The target is an antibiotic biosynthesis monooxygenase from Pseudomonadota.

Target sequence: MLIILGYVHVEPSVLRQFKDDMKLLANSVRAREGNISYDVAVQDCLAGKLLISERWENQIALSAHLESAETVAFIDRWQNSMKGEILKYDVFNERGLMEL

Starting nanobody, numbered sequentially like the target: QVQLVETGGGLVQAGGSLRLSCAASGSTSSIISMGWFRQAPGKEREFVATIGFALGGIYYADSVKGRFTISRDNGKNMVYLQMHSLKPEDTAIYYCAALVSTGPTRGGLSLYWGQGTQVTVSS

Computed backbone of the complex, before any changes:
């Protein structure tokens, strides 16, 4: 399983538009084979900062998303207005918080 | 940094064919996909086709499906757009684009652009 965690900064003046576009993207991504979750949350409105949290079954599923025309179109719209720091983690043994 | 150089544009009559080529150079190991966009005079730039570098996934705009074929050269960072049954509405500047996983640019993903090559389809 893969977890994708990080932050995106946008110009505060476009934060609302960016959030709405990200919400549409997230709905589409959640329908993709191998997406477990795709979440975007505003962390700091004044800084234009958003938290990104994704879970993917495997690298094949993540690569299909990254290569998609939908991802290319999103980056084309926003790349001049956003910066990101996003990391990928290989994870194992998912269990409840209280489970050993 | 990725640099893209397009070739193969020109003047062709309606119903004709052209083959566009794009060579990528520089830090090419981080390329996720390459493809083509086009911009007609007075219009917004629009997506044409893309090919993935990991899985080889191919996507086309509806307006070019069945007429255009995108392909990638094995062992090189060369991408081709074979255009058949060209129409006057295909007249545009065609831009090669590369989606790159990067360190120095915004969002962790960036599109790099070629300078474009003119395709003109006369009736």
């Amino acid at each position: 399983m893969l977890i994708i965690l990080g932050y995106v900064h946008v110009e505060p003046s476009v934060l609302r538009q960016f959030k709405d576009d990200m919400k549409l993207l997230a709905n589409s991504v959640r329908a993709r084979e191998g997406n477990i979750s795709y979440d975007v949350a505003v962390q700091d409105c004044l800084a234009g900062k958003l938290l990104i949290s994704e879970r993917w079954e495997n690298q094949i599923a993540l690569s299909a998303h990254l290569e998609s025309a939908e991802t290319v179109a999103f980056i084309d719209r926003w790349q001049n207005s956003m910066k990101g720091e996003i990391l990928k983690y290989d994870v194992f043994n998912e269990r409840g918080l209280m489970e050993l | 940094q990725v640099q893209l150089v397009e070739t193969g544009g020109g003047l062709v009559q309606a119903g004709g064919s052209l083959r566009l080529s794009c060579a990528a150079s520089g830090s090419t190991s981080s390329i996720i996909s390459m493809g083509w966009f086009r911009q007609a005079p007075g219009k917004e730039r629009e997506f044409v086709a893309t090919i993935g570098f990991a899985l080889g996934g191919i996507y086309y705009a509806d307006s070019v499906k069945g007429r255009f074929t995108i392909s990638r050269d094995n062992g090189k960072n060369m991408v081709y757009l074979q255009m058949h049954s060209l129409k006057p509405e295909d007249t545009a500047i065609y831009y090669c684009a590369a989606l790159v996983s990067t360190g120095p640019t915004r969002g962790g993903l960036s599109l790099y652009w070629g300078q474009g090559t003119q395709v003109t389809v006369s009736s």

Every structure here is predicted, and every verdict on binding is computed from those structures rather than measured.

Q: Is the nanobody with S110K+L111A in CDR3 predicted to bind more strongly or more weakly than the starting design?

A: Far more weakly. L111 originally packs against the target's helical V72 and D76 and makes a backbone hydrogen bond to Q79, while S110 only grazes the target. The variant has no reliable pose. Alanine may remove needed nonpolar bulk, but lysine could also be responsible.

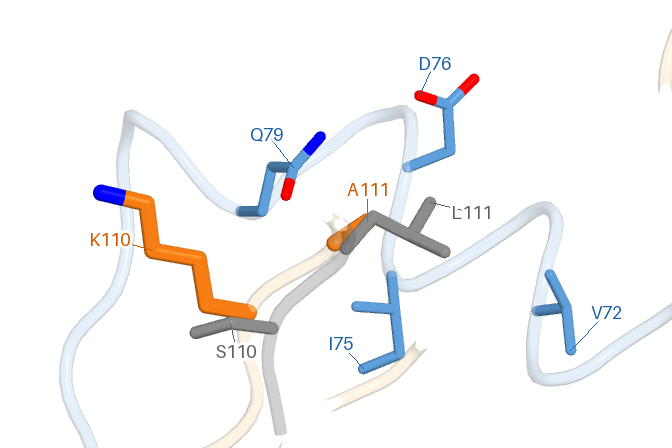
S110K+L111A near target V72, I75, D76 and Q79, with old side chains gray, new ones orange and target residues blue. Each close-up shows one of several predicted models, with close polar atoms joined by dashes; some don't hold up in repeat predictions, and the text doesn't count them.

Q: Would F53H in CDR2 change the predicted binding?

A: No, it stays essentially the same. F53 brushes the target's E67, and H53 makes a backbone hydrogen bond to it. That bond needs no particular side chain and brings no evident gain, so the starting design stays.

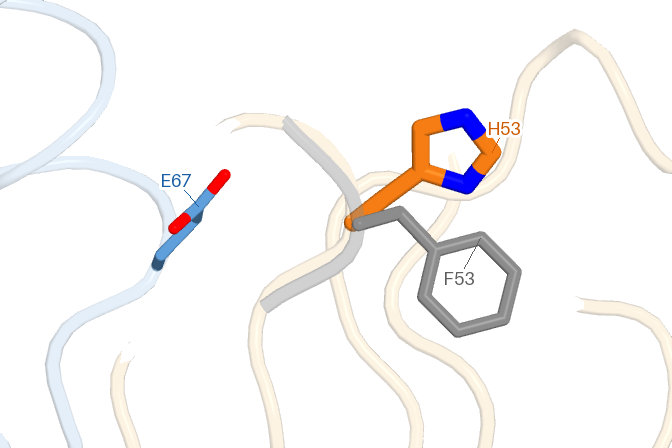
F53H beside target E67.

Q: Does S110G+L111I reduce the predicted affinity?

A: Yes, it does. I111 keeps the backbone bond to the target's Q79 and packs on I75, D76 and Q79, but no longer on V72. G110 remains peripheral. Isoleucine's branching may fit less well, or glycine may loosen the loop.

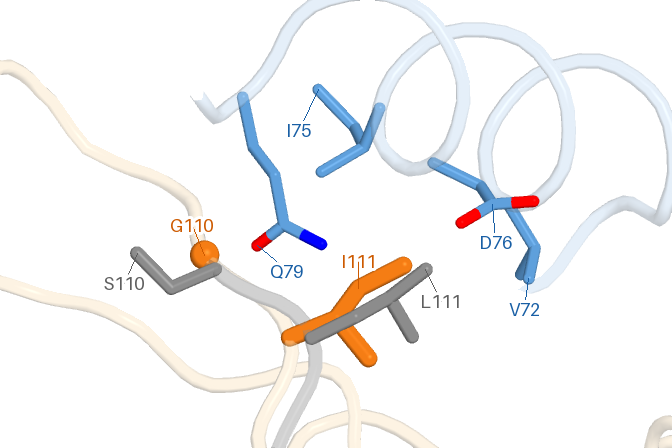
S110G+L111I near target V72, I75, D76 and Q79.

Q: Could T50N+R106I, in CDR2 and CDR3, give a tighter hold in the model?

A: No, a far looser one. N50 gains a hydrogen bond to the backbone of target E67, and I106, like the arginine before it, hardly reaches the target. However, the binder's I32 and L55 stop packing on E67, and L55 loses its backbone bond there. These losses plausibly outweigh the new bond.

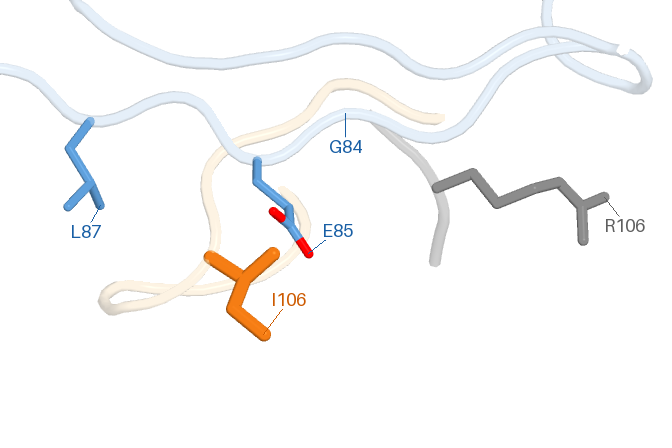
R106I near target G84, E85 and L87, with the old binder laid onto the new pose.

Q: Is G107F in CDR3 a predicted upgrade?

A: No, it's a downgrade. G107 lies lightly against the target's strand residues G84 and I86, while F107 packs on G84. The added contact does not explain the loss, though the loop may need glycine's small size or flexibility.

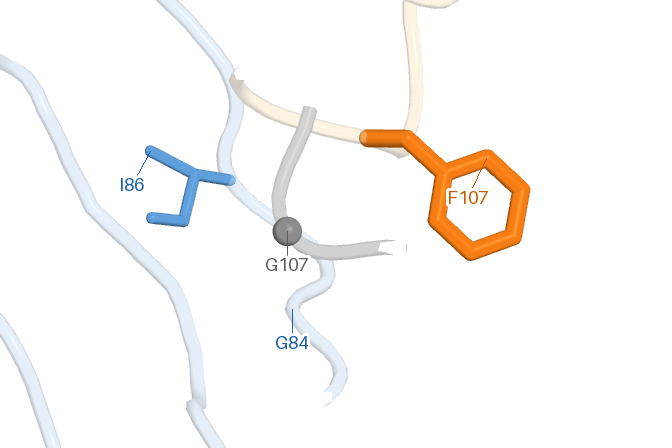
G107F near target G84 and I86, with the old binder laid onto the new pose.

Q: Is it true that F53W+S110A would leave predicted binding unaffected?

A: Yes, essentially. W53 makes the same backbone bond to target E67 as histidine does, and A110, like serine, only skims I75 and Q79. Position 53 seems to tolerate different rings. Neither substitution is kept from this step.

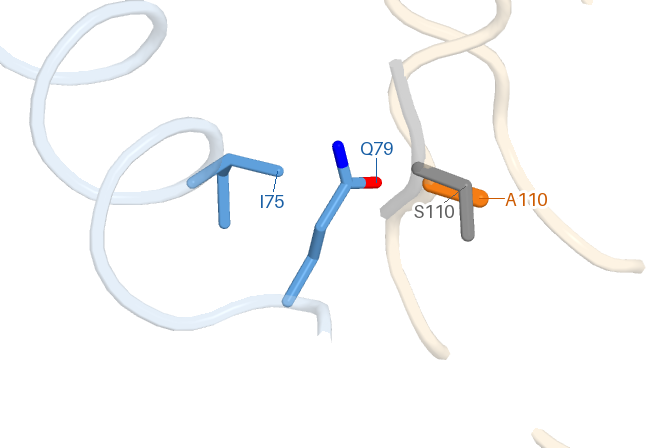
S110A beside target I75 and Q79.

Q: Is the L111Y variant a stronger or weaker binder in the prediction?

A: Much weaker. Leucine's contacts with target V72, D76 and Q79 give way to a complex that cannot be modelled with confidence. This lone substitution suggests that the site suits a compact aliphatic side chain better than a long ring with a polar tip.

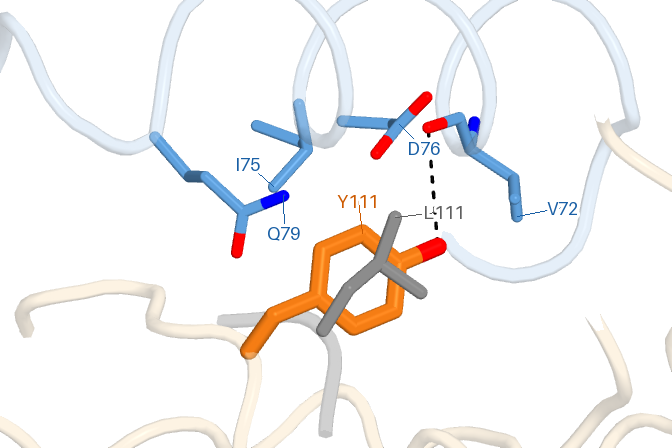
L111Y near target V72, I75, D76 and Q79.

Q: Would G108N+S110A in CDR3 make the modelled binding any different?

A: Yes, stronger. N108 packs against the target's G84, which glycine only brushed, while A110 stays marginal. G84 has no side chain, so its exposed backbone may offer asparagine a resting surface. G108N is the likelier contributor, although it is not tested alone. Both substitutions enter the best design so far.

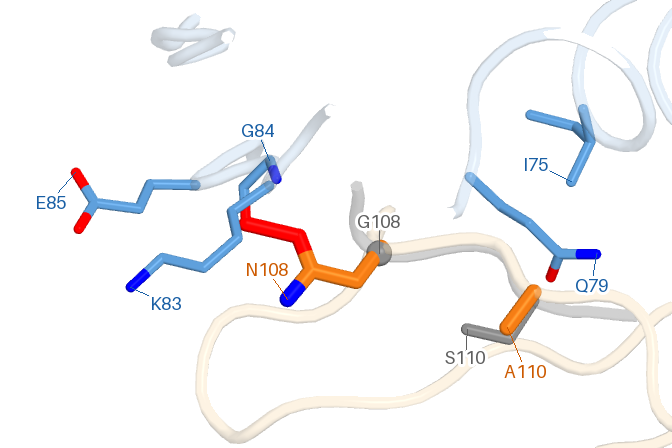
G108N+S110A near target I75, Q79, K83, G84 and E85.

Q: Does G52H+Y59T in CDR2 lower the expected affinity relative to the best design so far?

A: Yes, sharply. Beforehand, G52 sits just within reach of target E67 and Y59 packs on A69. Afterwards, no dependable pose emerges. Added bulk at 52 or the lost ring at 59 could each be the cause.

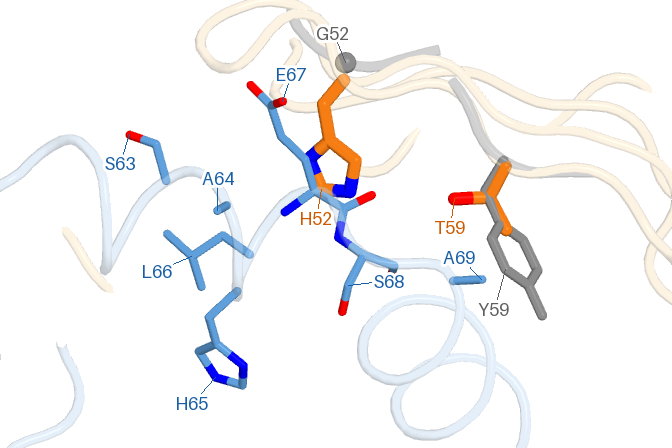
G52H+Y59T near target S63 to A69, with the variant laid onto the earlier pose.

Q: Could G52H alone tighten the predicted hold?

A: No, it is far looser, again without a trustworthy pose. Histidine is therefore enough to do the damage, and the effect of Y59T remains unknown. Despite its faint contact with target E67, glycine may leave essential room or permit the shape of CDR2.

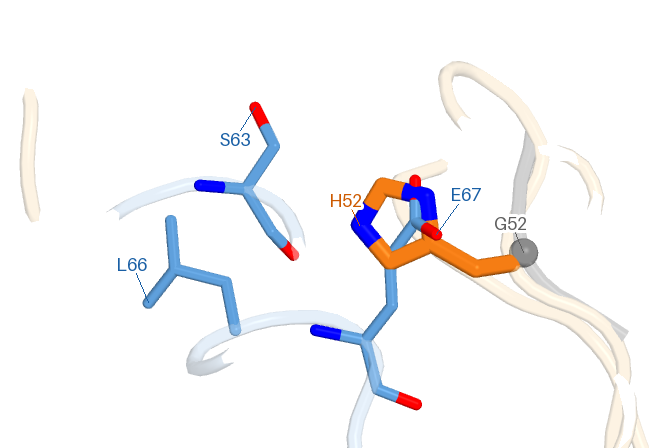
G52H near target S63, L66 and E67, with the variant laid onto the earlier pose.

Q: Is G57S in CDR2 a computed upgrade over the best design so far?

A: Yes, it's an upgrade. G57 scarcely meets the target's E67, whereas S57 packs against it and forms hydrogen bonds through both backbone and side chain. A small hydroxyl donor suits a glutamate, which probably explains the gain. G57S is carried forward.

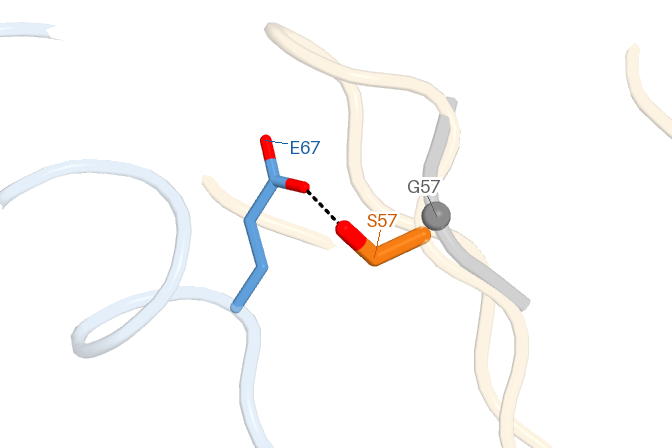
G57S beside target E67.

Q: Is it true that I32V+G52R, in CDR1 and CDR2, would leave modelled binding unaffected?

A: No, it would drop steeply. I32 packs on the target's L66 and G52 borders E67, but the variant's placement is uncertain. Arginine might seem a good partner for glutamate, yet crowding at 52 would fit the histidine result. Valine's share cannot be separated.

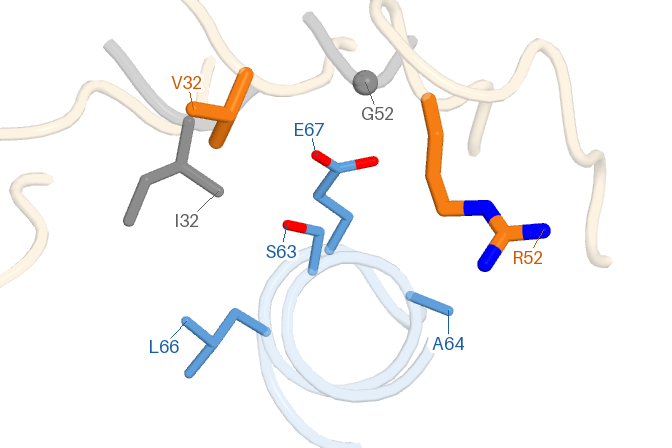
I32V+G52R near target S63, A64, L66 and E67.

Q: Is the G52R+G107K variant expected to bind more strongly or more weakly than the best design so far?

A: Far more weakly, with no convincing pose. Before this step, G52 lies near target E67, and G107 has acquired a backbone-to-backbone hydrogen bond with the strand residue I86. Long charged side chains could disturb either site, and both positions have already fared poorly with larger residues.

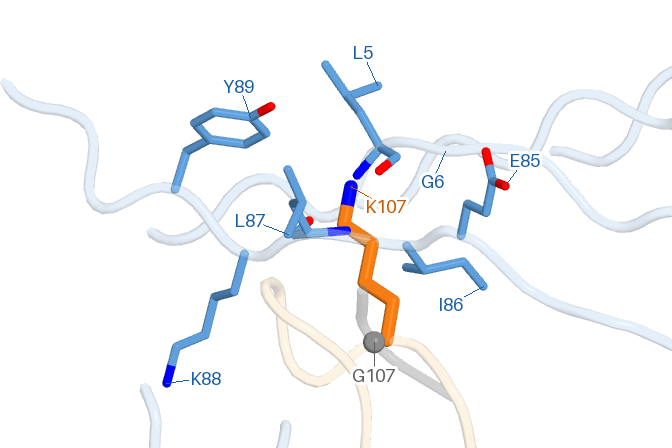
G107K near target E85 to Y89, with the variant laid onto the earlier pose.

Q: Would G56N+L99A, in CDR2 and CDR3, alter the predicted binding?

A: Yes, it would be much weaker. L99 packs on the target's I75, but A99 keeps no steady contact. N56 stays at the fringe of E67, as glycine did, while the binder's S57 loses its backbone bond to that residue. Both lost hydrophobic packing and a disturbed CDR2 may contribute.

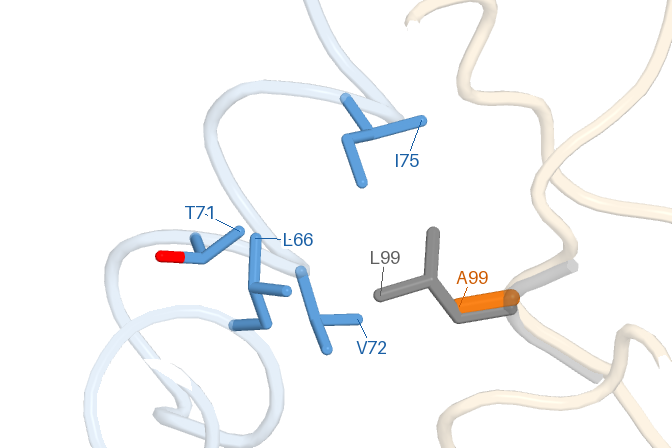
L99A near target L66, T71, V72 and I75.

Q: Does G52P reduce the computed affinity?

A: Yes, greatly. Glycine's light contact with target E67 gives way to another unresolved pose. Proline adds bulk, restricts the backbone and removes its amide hydrogen. Together with histidine and arginine, it suggests that this position needs glycine's compactness or freedom.

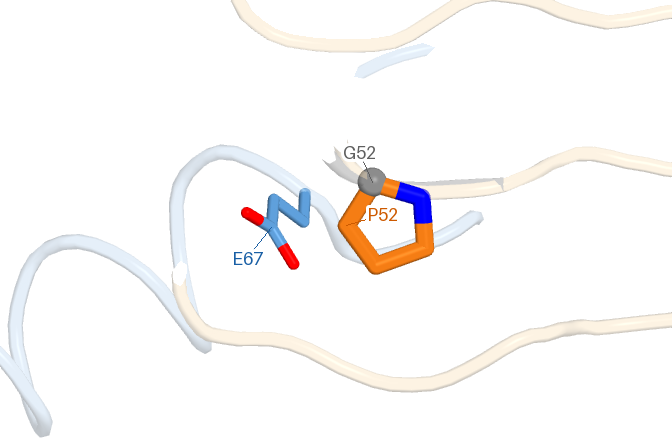
G52P beside target E67, with the variant laid onto the earlier pose.

Q: Could L55K+R106Y, in CDR2 and CDR3, strengthen the predicted hold?

A: No, it loosens greatly, and the binder cannot be placed reliably. L55 normally packs on target I60, S63, A64 and E67, with a backbone bond to E67, while R106 only skirts E85 to L87. Lysine may be unwelcome on that partly nonpolar helix surface, but tyrosine could also be at fault.

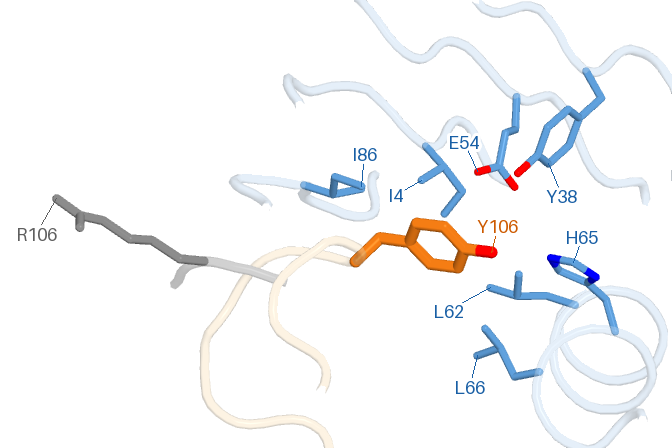
R106Y near target Y38, L62, H65, L66 and I86, with the variant laid onto the earlier pose.

The best design overall carries G57S+G108N+S110A. It has a confidently modelled interface and is predicted to bind far better than the start.

Final sequence: QVQLVETGGGLVQAGGSLRLSCAASGSTSSIISMGWFRQAPGKEREFVATIGFALGSIYYADSVKGRFTISRDNGKNMVYLQMHSLKPEDTAIYYCAALVSTGPTRGNLALYWGQGTQVTVSS

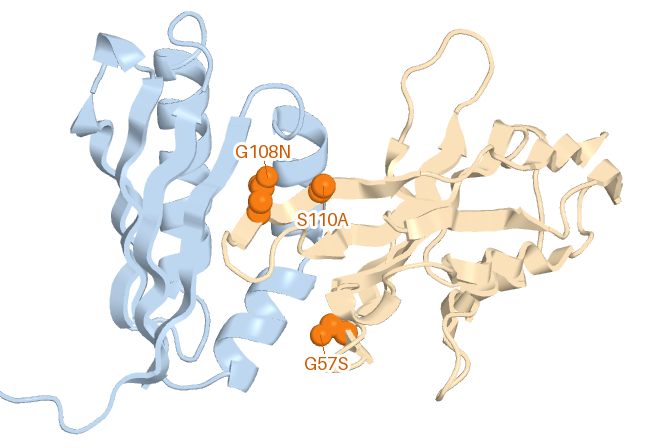
The final complex, with the target pale blue, the binder pale orange and side chains that differ from the start as orange spheres.

The predictions favor a binder that surrounds the target's E67 with hydrogen bonds, from the backbone of F53, A54, L55 and S57 and from the small hydroxyl of S57. They also favor nonpolar cover for the helices: binder L55 on target I60 and A64, I32 on L66, Y59 on S68 and A69, F37 on V72, L99 and L109 on I75, and L111 across V72, I75 and D76. Along the target's strand, the favored arrangement has binder G107 bonding to the I86 backbone and N108 resting on G84.

Binder position 53 tolerates other rings, and 110 accepts serine or alanine. The models argue against replacing G52, enlarging G107 or putting tyrosine at 111. Less certainly, since the evidence comes from paired substitutions, they discourage shortening L99 or L111, putting a charge at 55, and gaining a new contact at the expense of the existing ones around target E67.